Engineer: One arginine on the target, the protein with UniProt accession B9LUV3, meets both chains of this antibody Fv.

The target sequence is: MVSLGLVVARFNDSVTEPMAEAAREAATDRDAVIVDEVSVPGAYDSPLAADRLARRDDVDAVAVVGAIVTGDTDHDHVIASATADKLTQVSLDRDTPVTFGVSGPGMSGAEARERIDKGADAAEAAIDLADELD

The starting antibody is: VH: QVQLVQSGAEVKKPGASVKVSCKGSGYTFTKYWMHWVRQAPGQRLEWIGEIYPGDSDTYYNQKFKGRVTLTVDISASTAYMELSSLRSEDTAVYYCARGRWVYKTGDYMDVWGQGTLVTVSS VL: DVVMTQSPLSLPVTPGEPASISCRSSQSLLHSRGNTYLSWYLQKPGQSPQLLIYGISNRFSGVPDRFSGSGSGTDFTLKISRVEAEDVGVYYCMQGTHQPYTFGQGTKVEIK

In silico complex, binder last:
Amino acid sequence: MVSLGLVVARFNDSVTEPMAEAAREAATDRDAVIVDEVSVPGAYDSPLAADRLARRDDVDAVAVVGAIVTGDTDHDHVIASATADKLTQVSLDRDTPVTFGVSGPGMSGAEARERIDKGADAAEAAIDLADELD
Amino acid sequence: QVQLVQSGAEVKKPGASVKVSCKGSGYTFTKYWMHWVRQAPGQRLEWIGEIYPGDSDTYYNQKFKGRVTLTVDISASTAYMELSSLRSEDTAVYYCARGRWVYKTGDYMDVWGQGTLVTVSS
Amino acid sequence: DVVMTQSPLSLPVTPGEPASISCRSSQSLLHSRGNTYLSWYLQKPGQSPQLLIYGISNRFSGVPDRFSGSGSGTDFTLKISRVEAEDVGVYYCMQGTHQPYTFGQGTKVEIK
Repeated sequence: MVSLGLVVARFNDSVTEPMAEAAREAATDRDAVIVDEVSVPGAYDSPLAADRLARRDDVDAVAVVGAIVTGDTDHDHVIASATADKLTQVSLDRDTPVTFGVSGPGMSGAEARERIDKGADAAEAAIDLADELD
Repeated sequence: QVQLVQSGAEVKKPGASVKVSCKGSGYTFTKYWMHWVRQAPGQRLEWIGEIYPGDSDTYYNQKFKGRVTLTVDISASTAYMELSSLRSEDTAVYYCARGRWVYKTGDYMDVWGQGTLVTVSS
Repeated sequence: DVVMTQSPLSLPVTPGEPASISCRSSQSLLHSRGNTYLSWYLQKPGQSPQLLIYGISNRFSGVPDRFSGSGSGTDFTLKISRVEAEDVGVYYCMQGTHQPYTFGQGTKVEIK
């Protein structure tokens, strides 16, 4: 049974709240347990929260859900890449899977609903990694 | 008691614009989607789009491409739908409707405004 | 756009008898992770639409238990176990799986 930490960004909660719901449902469907959930202002703030969760002995993996929705600028893509880079560093530093379910800029209505599924994808990937690498 | 109260009926000429308001009360305005739906005489309901007041996330039916703008005024708990370049086929009752997107059950419209008749005639 | 087709379009009923309304979509309403976003609305004469059923089969608060929804994939049904006079109006199904959201043509239920 995998024990997960979940980080949820509040920015763009029209997307991130449903993403978190999807992640919780995916964990339940896999018989995983979310042992703690941390809310942060934005996806940019998630690496510190993920680090705190990944340090815990009772956390096997961390899933992060967030949104970066500010338009189709090069700046927004650089910000998303920096966040993903730091989350990867947390994963390596803590020897703990850290997955990142993020929705990107430039979304249509149909694409917006597909963003919700990325929350479930992140939780499932975290569970799969915890199982495979253990 | 959740209520949505819309602005009054409008008569417009082709080519003009109309802006319909929808004031919400009895709930946390920023935590629910506001949908706009219209119904031409004798026709089915037609979804125009939705806006989330909490972050202004907005989605439009492509049929109204470039002619519709959804906005909100959070301090007034009021949503607006502006439709430009009006045609006679835009004559319809326009509804606002509150929705909350839930992962298991999707987006459904649980409270509706009273409707605003917009008549486009020359 | 997903086309929603209702059957019948006109449904005269005798009070106390059951009614059944079919709604069919032009493509599957099954979302990528198994959820289906199908809802039913009633528009009584001279009124705004009101929500009856969401997520295929969930009755909205205050909706009598004589209303039930069922279905999957592309085929959905609203049933009224015993029609009452207050149930007259036009019933619409709506799909919310694919944007734009689309409604059926409506089924006019009336007392014969």

How does the antibody sit around that arginine?

Analyst: That is R113, which forms salt bridges with VH E50 and VH D107, lies against VH W101 and hydrogen-bonds to VL Y101. Much of the surrounding site is acidic, including E21, E25, D117, D121 and E124. Antibody residues carry VH or VL, unlabelled residues are the target's, and numbering is sequential along each chain. Every structure and effect here, whether positive, negative or neutral, is computed rather than measured.

Engineer: What does VH W101→M/Y103→F do? The tryptophan touches P18, R113 and I116, and the tyrosine E21, A22, E25 and I116.

Analyst: The predicted effect is neutral, so the starting design remains the reference, our best so far. Methionine keeps P18 and I116, while VH W33 picks up R113. Phenylalanine touches A22, I116 and D117 and retains a backbone hydrogen bond to E21, perhaps preserving enough of the fit.

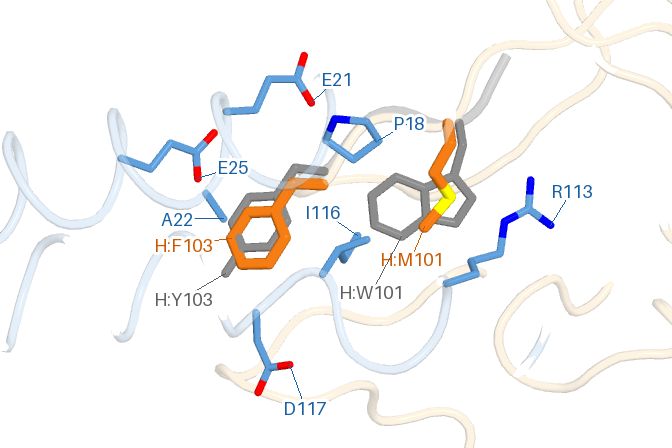
VH W101→M/Y103→F near P18, E21, R113 and I116, with old side chains gray, new ones orange and target residues blue. In every panel, a dashed line is a polar contact in that particular model; only those that persist from model to model count as bonds in the text.

Engineer: And VH W101→F/Y103→M, at the same contacts?

Analyst: Here the predicted effect is negative. Phenylalanine keeps R113 and I116 but misses P18, and methionine lies against A22, D117 and A120 without the backbone bond to E21. The previous pair keeps both lost contacts, which suggests they matter.

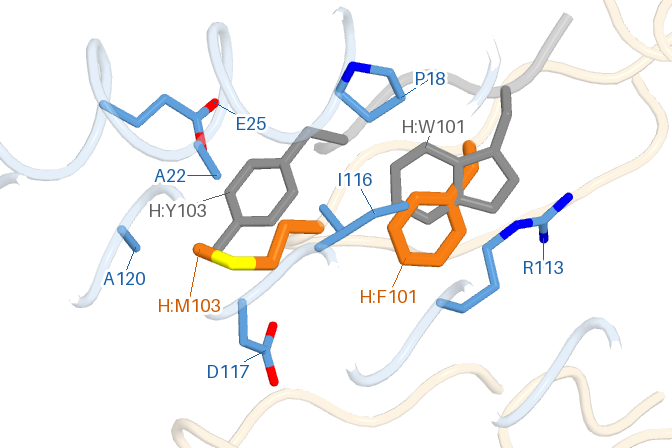
VH W101→F/Y103→M with P18, A22, R113, I116 and D117.

Engineer: VH D107→S with VL Q99→Y replaces a salt-bridge partner of R113 and a glutamine resting on G109. What follows?

Analyst: A slightly positive predicted effect, making this the reference. Serine has no lasting target contact, but tyrosine keeps G109 and adds packing and a hydrogen bond to R113. Aromatic rings suit arginine's flat, charged end, which may offset the lost bridge.

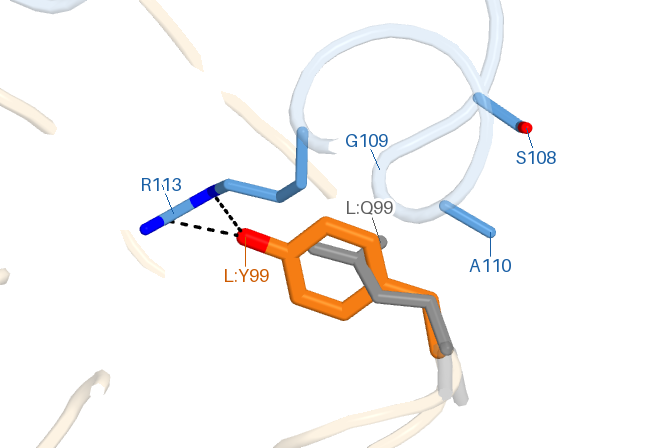
VL Q99→Y beside G109 and R113.

Engineer: What about VL H31→Y/R59→T/H98→K? Of these, only VL H31 touches the target, at R113.

Analyst: The prediction is essentially unchanged. Tyrosine keeps R113, bonds to its backbone and reaches D117, while the other two make no stable contact. VL Y99 loses G109, so gains and losses may cancel.

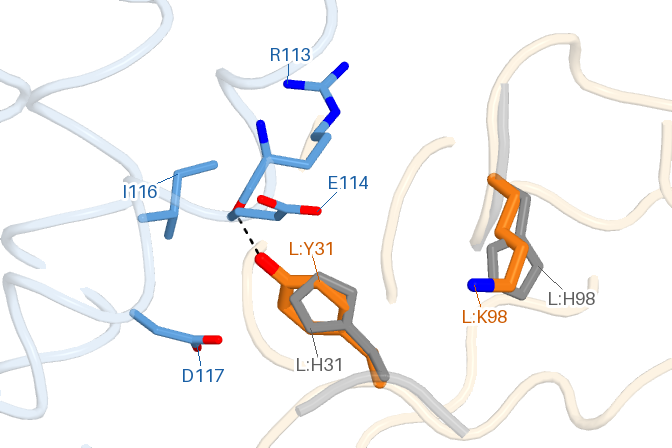
VL H31→Y/H98→K, shown with R113 and D117.

Engineer: Suppose VL H31→Y comes instead with VH V102→T, where valine only grazes E21.

Analyst: That also comes out neutral. Tyrosine makes the same new contacts, and threonine still just brushes E21. VH Y103 trades I116 and its E21 backbone bond for D117 and A120, possibly an even exchange overall.

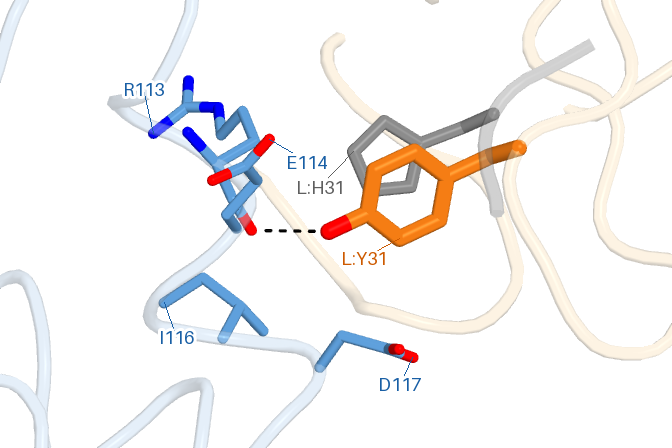
VL H31→Y among R113, E114, I116 and D117.

Engineer: How does VH S107→D with VL S32→K fare? The VH serine has no regular partner, and the VL serine hydrogen-bonds to D117.

Analyst: No real difference is predicted. Lysine lies against D117 and forms a salt bridge with D121, but the restored aspartate scarcely reaches R113. The lysine may simply exchange one polar interaction for another.

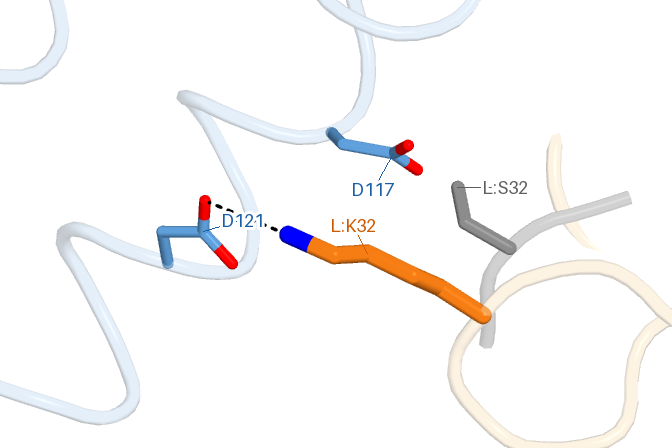
VL S32→K with D117 and D121.

Engineer: Take VH D57→N with VL N35→K. The aspartate hydrogen-bonds to S14, and the VL asparagine has no lasting contact.

Analyst: The predicted effect is positive, and this design becomes the reference. VH N57 keeps the S14 bond, and VL K35 forms a salt bridge with E25. R113 leaves VL Y99 for VL Y37 and the backbone of VL G96. Removing an acid and adding a base both plausibly suit this acidic site, though their shares cannot be separated.

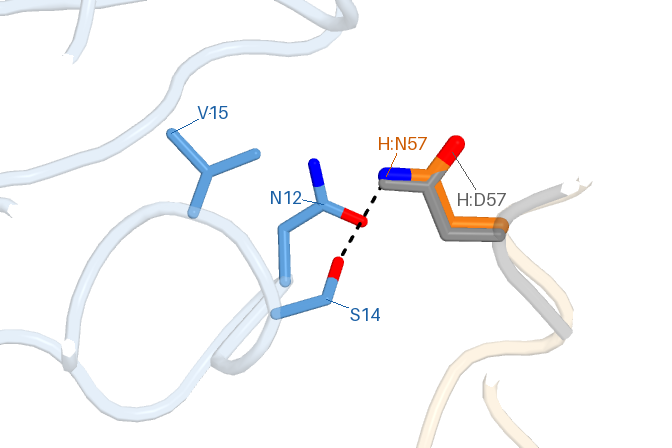
VH D57→N beside N12, S14 and V15.

Engineer: What of VH V102→T/K104→R/S107→D? Valine brushes E21, lysine brushes E25, and serine has no partner.

Analyst: Their combined effect is neutral. Threonine and arginine only skim the acidic patch, and aspartate finds no stable contact, so they probably add little to the interface.

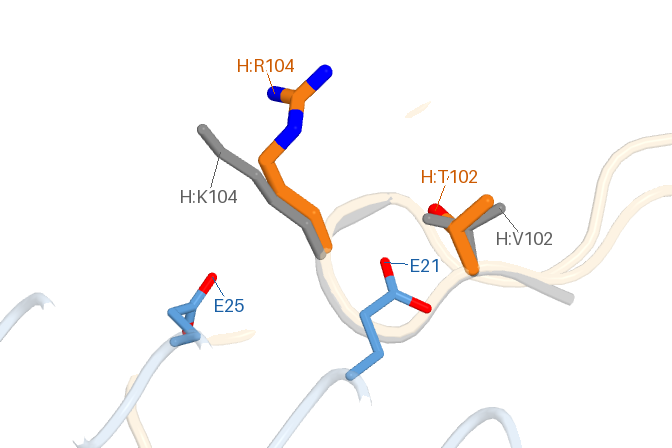
VH V102→T/K104→R near E21 and E25.

Engineer: And VH K104→R with VL H31→W/S39→N? The lysine grazes E25, the histidine rests on R113, and the serine makes no steady contact.

Analyst: This design is predicted level with the reference. Arginine gains a salt bridge to E25, but tryptophan touches the target only lightly and asparagine has no partner. R113 gains a bridge to VH E50 while losing VL Y37 and VL G96, which may leave no net benefit.

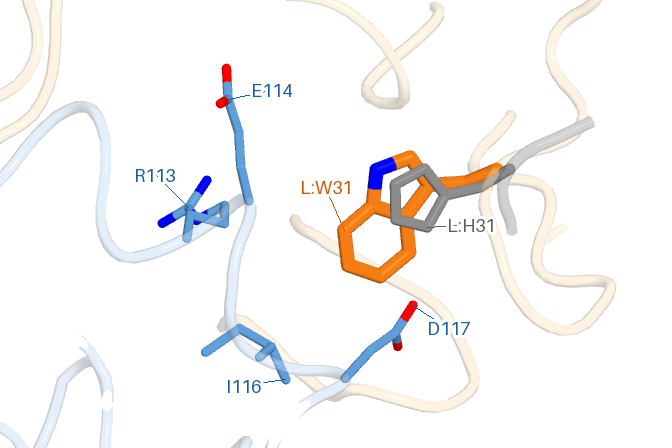
VL H31→W with R113, E114, I116 and D117.

Engineer: What if VH V102→T/K104→R, at the fringe of E21 and E25, accompanies VL H31→W at R113?

Analyst: Again the predicted effect is neutral. Tryptophan rests on R113 as histidine does, and the backbone of VH R104 bonds to E21. VH D55 loses its bond to the D13 backbone, perhaps balancing that gain.

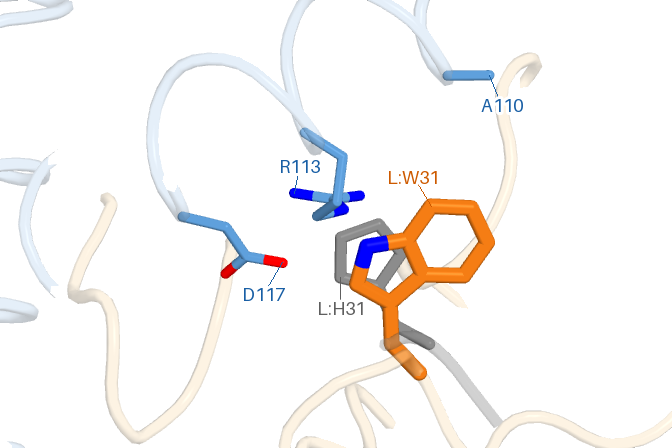
VL H31→W near A110, R113 and D117.

Engineer: Consider VH W33→Q with VL T97→D. The tryptophan lies against S14, and the threonine hardly reaches R113.

Analyst: The predicted effect is strongly negative. Aspartate gains a salt bridge and a backbone hydrogen bond with R113, yet glutamine loses S14 and VL S32 loses its D117 bond. Removing the large ring may leave a gap, or the new charge may be costly to bury. Either change could be responsible.

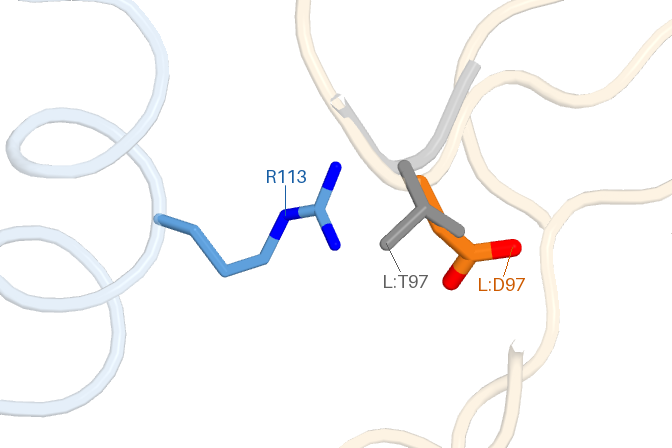
VL T97→D beside R113.

Engineer: How about VH N57→E with VL H31→Y/K35→N? Those positions currently engage S14, R113 and E25, respectively.

Analyst: That has a negative predicted effect. Glutamate trades the S14 bond for a salt bridge with R115, and tyrosine bonds to D117 and the R113 backbone. VL N35 loses the E25 bridge, although VH K104 forms one instead. With VL H31→Y tolerated in earlier designs, the likelier cause is adding an acid and removing a base against an acidic surface.

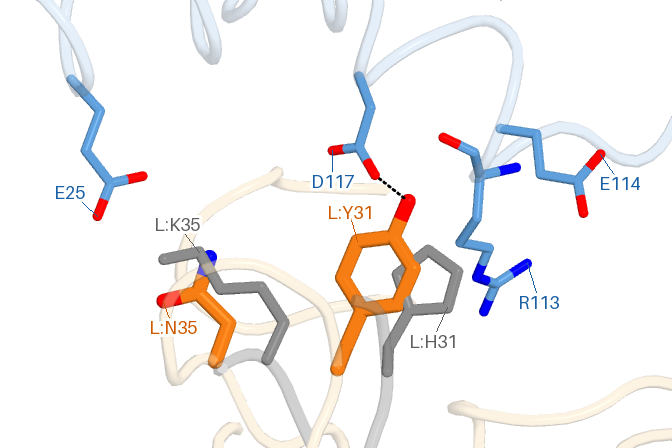
VL H31→Y/K35→N with E25, R113 and D117.

Engineer: What happens with VH R100→K/K104→R and VL H31→W/S39→N? VH K104 brushes E25, VL H31 touches R113, and the others lack stable contacts.

Analyst: The predicted effect is slightly positive, giving a new reference. Tryptophan covers A110 as well as R113, while VH R104 only grazes E25. Only VH R100→K distinguishes this from an earlier neutral design, so it appears to tip the balance in this combination. That lysine has no steady target contact to explain why.

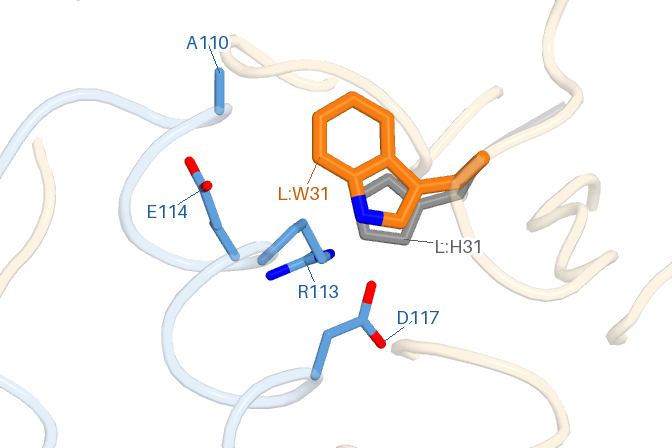
VL H31→W among A110, R113, E114 and D117.

Engineer: And VH N57→Y with VL R33→T? The asparagine bonds to S14, while the arginine touches A120 and bridges to D121 and E124.

Analyst: A large negative effect is predicted. Tyrosine leaves S14 for G109 and A110, threonine touches only D117, and the antibody shifts on the target. Losing both salt bridges is a likely cause, though the bulky tyrosine may contribute.

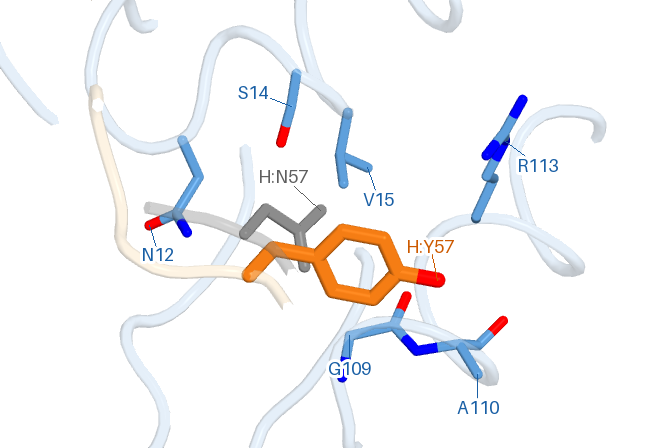
VH N57→Y with S14, G109 and A110.

Engineer: Which design is best overall?

Analyst: The one carrying VH D57→N/R100→K/K104→R/D107→S and VL H31→W/N35→K/S39→N/Q99→Y. Against the start, the predicted effect is strongly positive, and its interface is modelled with confidence.

Its sequence is: VH: QVQLVQSGAEVKKPGASVKVSCKGSGYTFTKYWMHWVRQAPGQRLEWIGEIYPGDSNTYYNQKFKGRVTLTVDISASTAYMELSSLRSEDTAVYYCARGKWVYRTGSYMDVWGQGTLVTVSS VL: DVVMTQSPLSLPVTPGEPASISCRSSQSLLWSRGKTYLNWYLQKPGQSPQLLIYGISNRFSGVPDRFSGSGSGTDFTLKISRVEAEDVGVYYCMQGTHYPYTFGQGTKVEIK

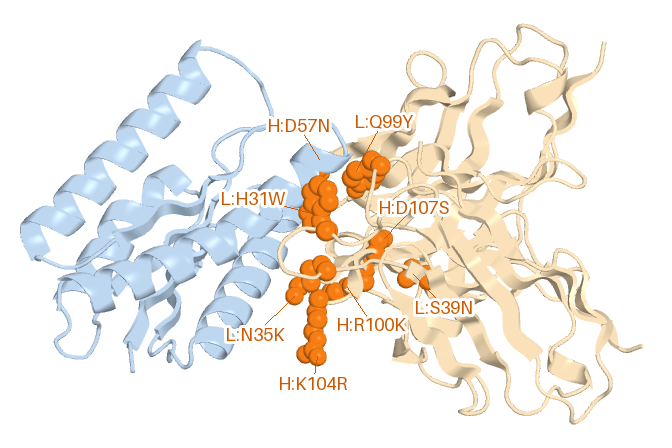
The whole final complex, with the target pale blue, the antibody pale orange and side chains that differ from the start as orange spheres.

Engineer: So what does this target want from a binder?

Analyst: The predictions favor basic side chains facing its acids: VL R33 at D121 and E124, and VL K35 at E25, with the unchanged VH K31 at D13. Around R113 they favor aromatic packing and hydrogen bonds, supplied by VH W101, VL W31, VL Y101 and the VL G96 backbone. An acid at VH 107 appears dispensable.

VH 101 and VH 103 seem to need large hydrophobic or aromatic side chains that preserve the P18 contact and the backbone bond to E21. At S14, the favored arrangement pairs the rings of VH W33 and VH Y52 with small hydrogen-bonding partners at VH 55 and VH 57.

The predictions argue against making the antibody more acidic, shrinking VH W33 or VL R33, or enlarging VH N57, though each warning comes from changes made together. Extra contacts alone do not ensure better predicted binding, since gains at one position often come with losses at another.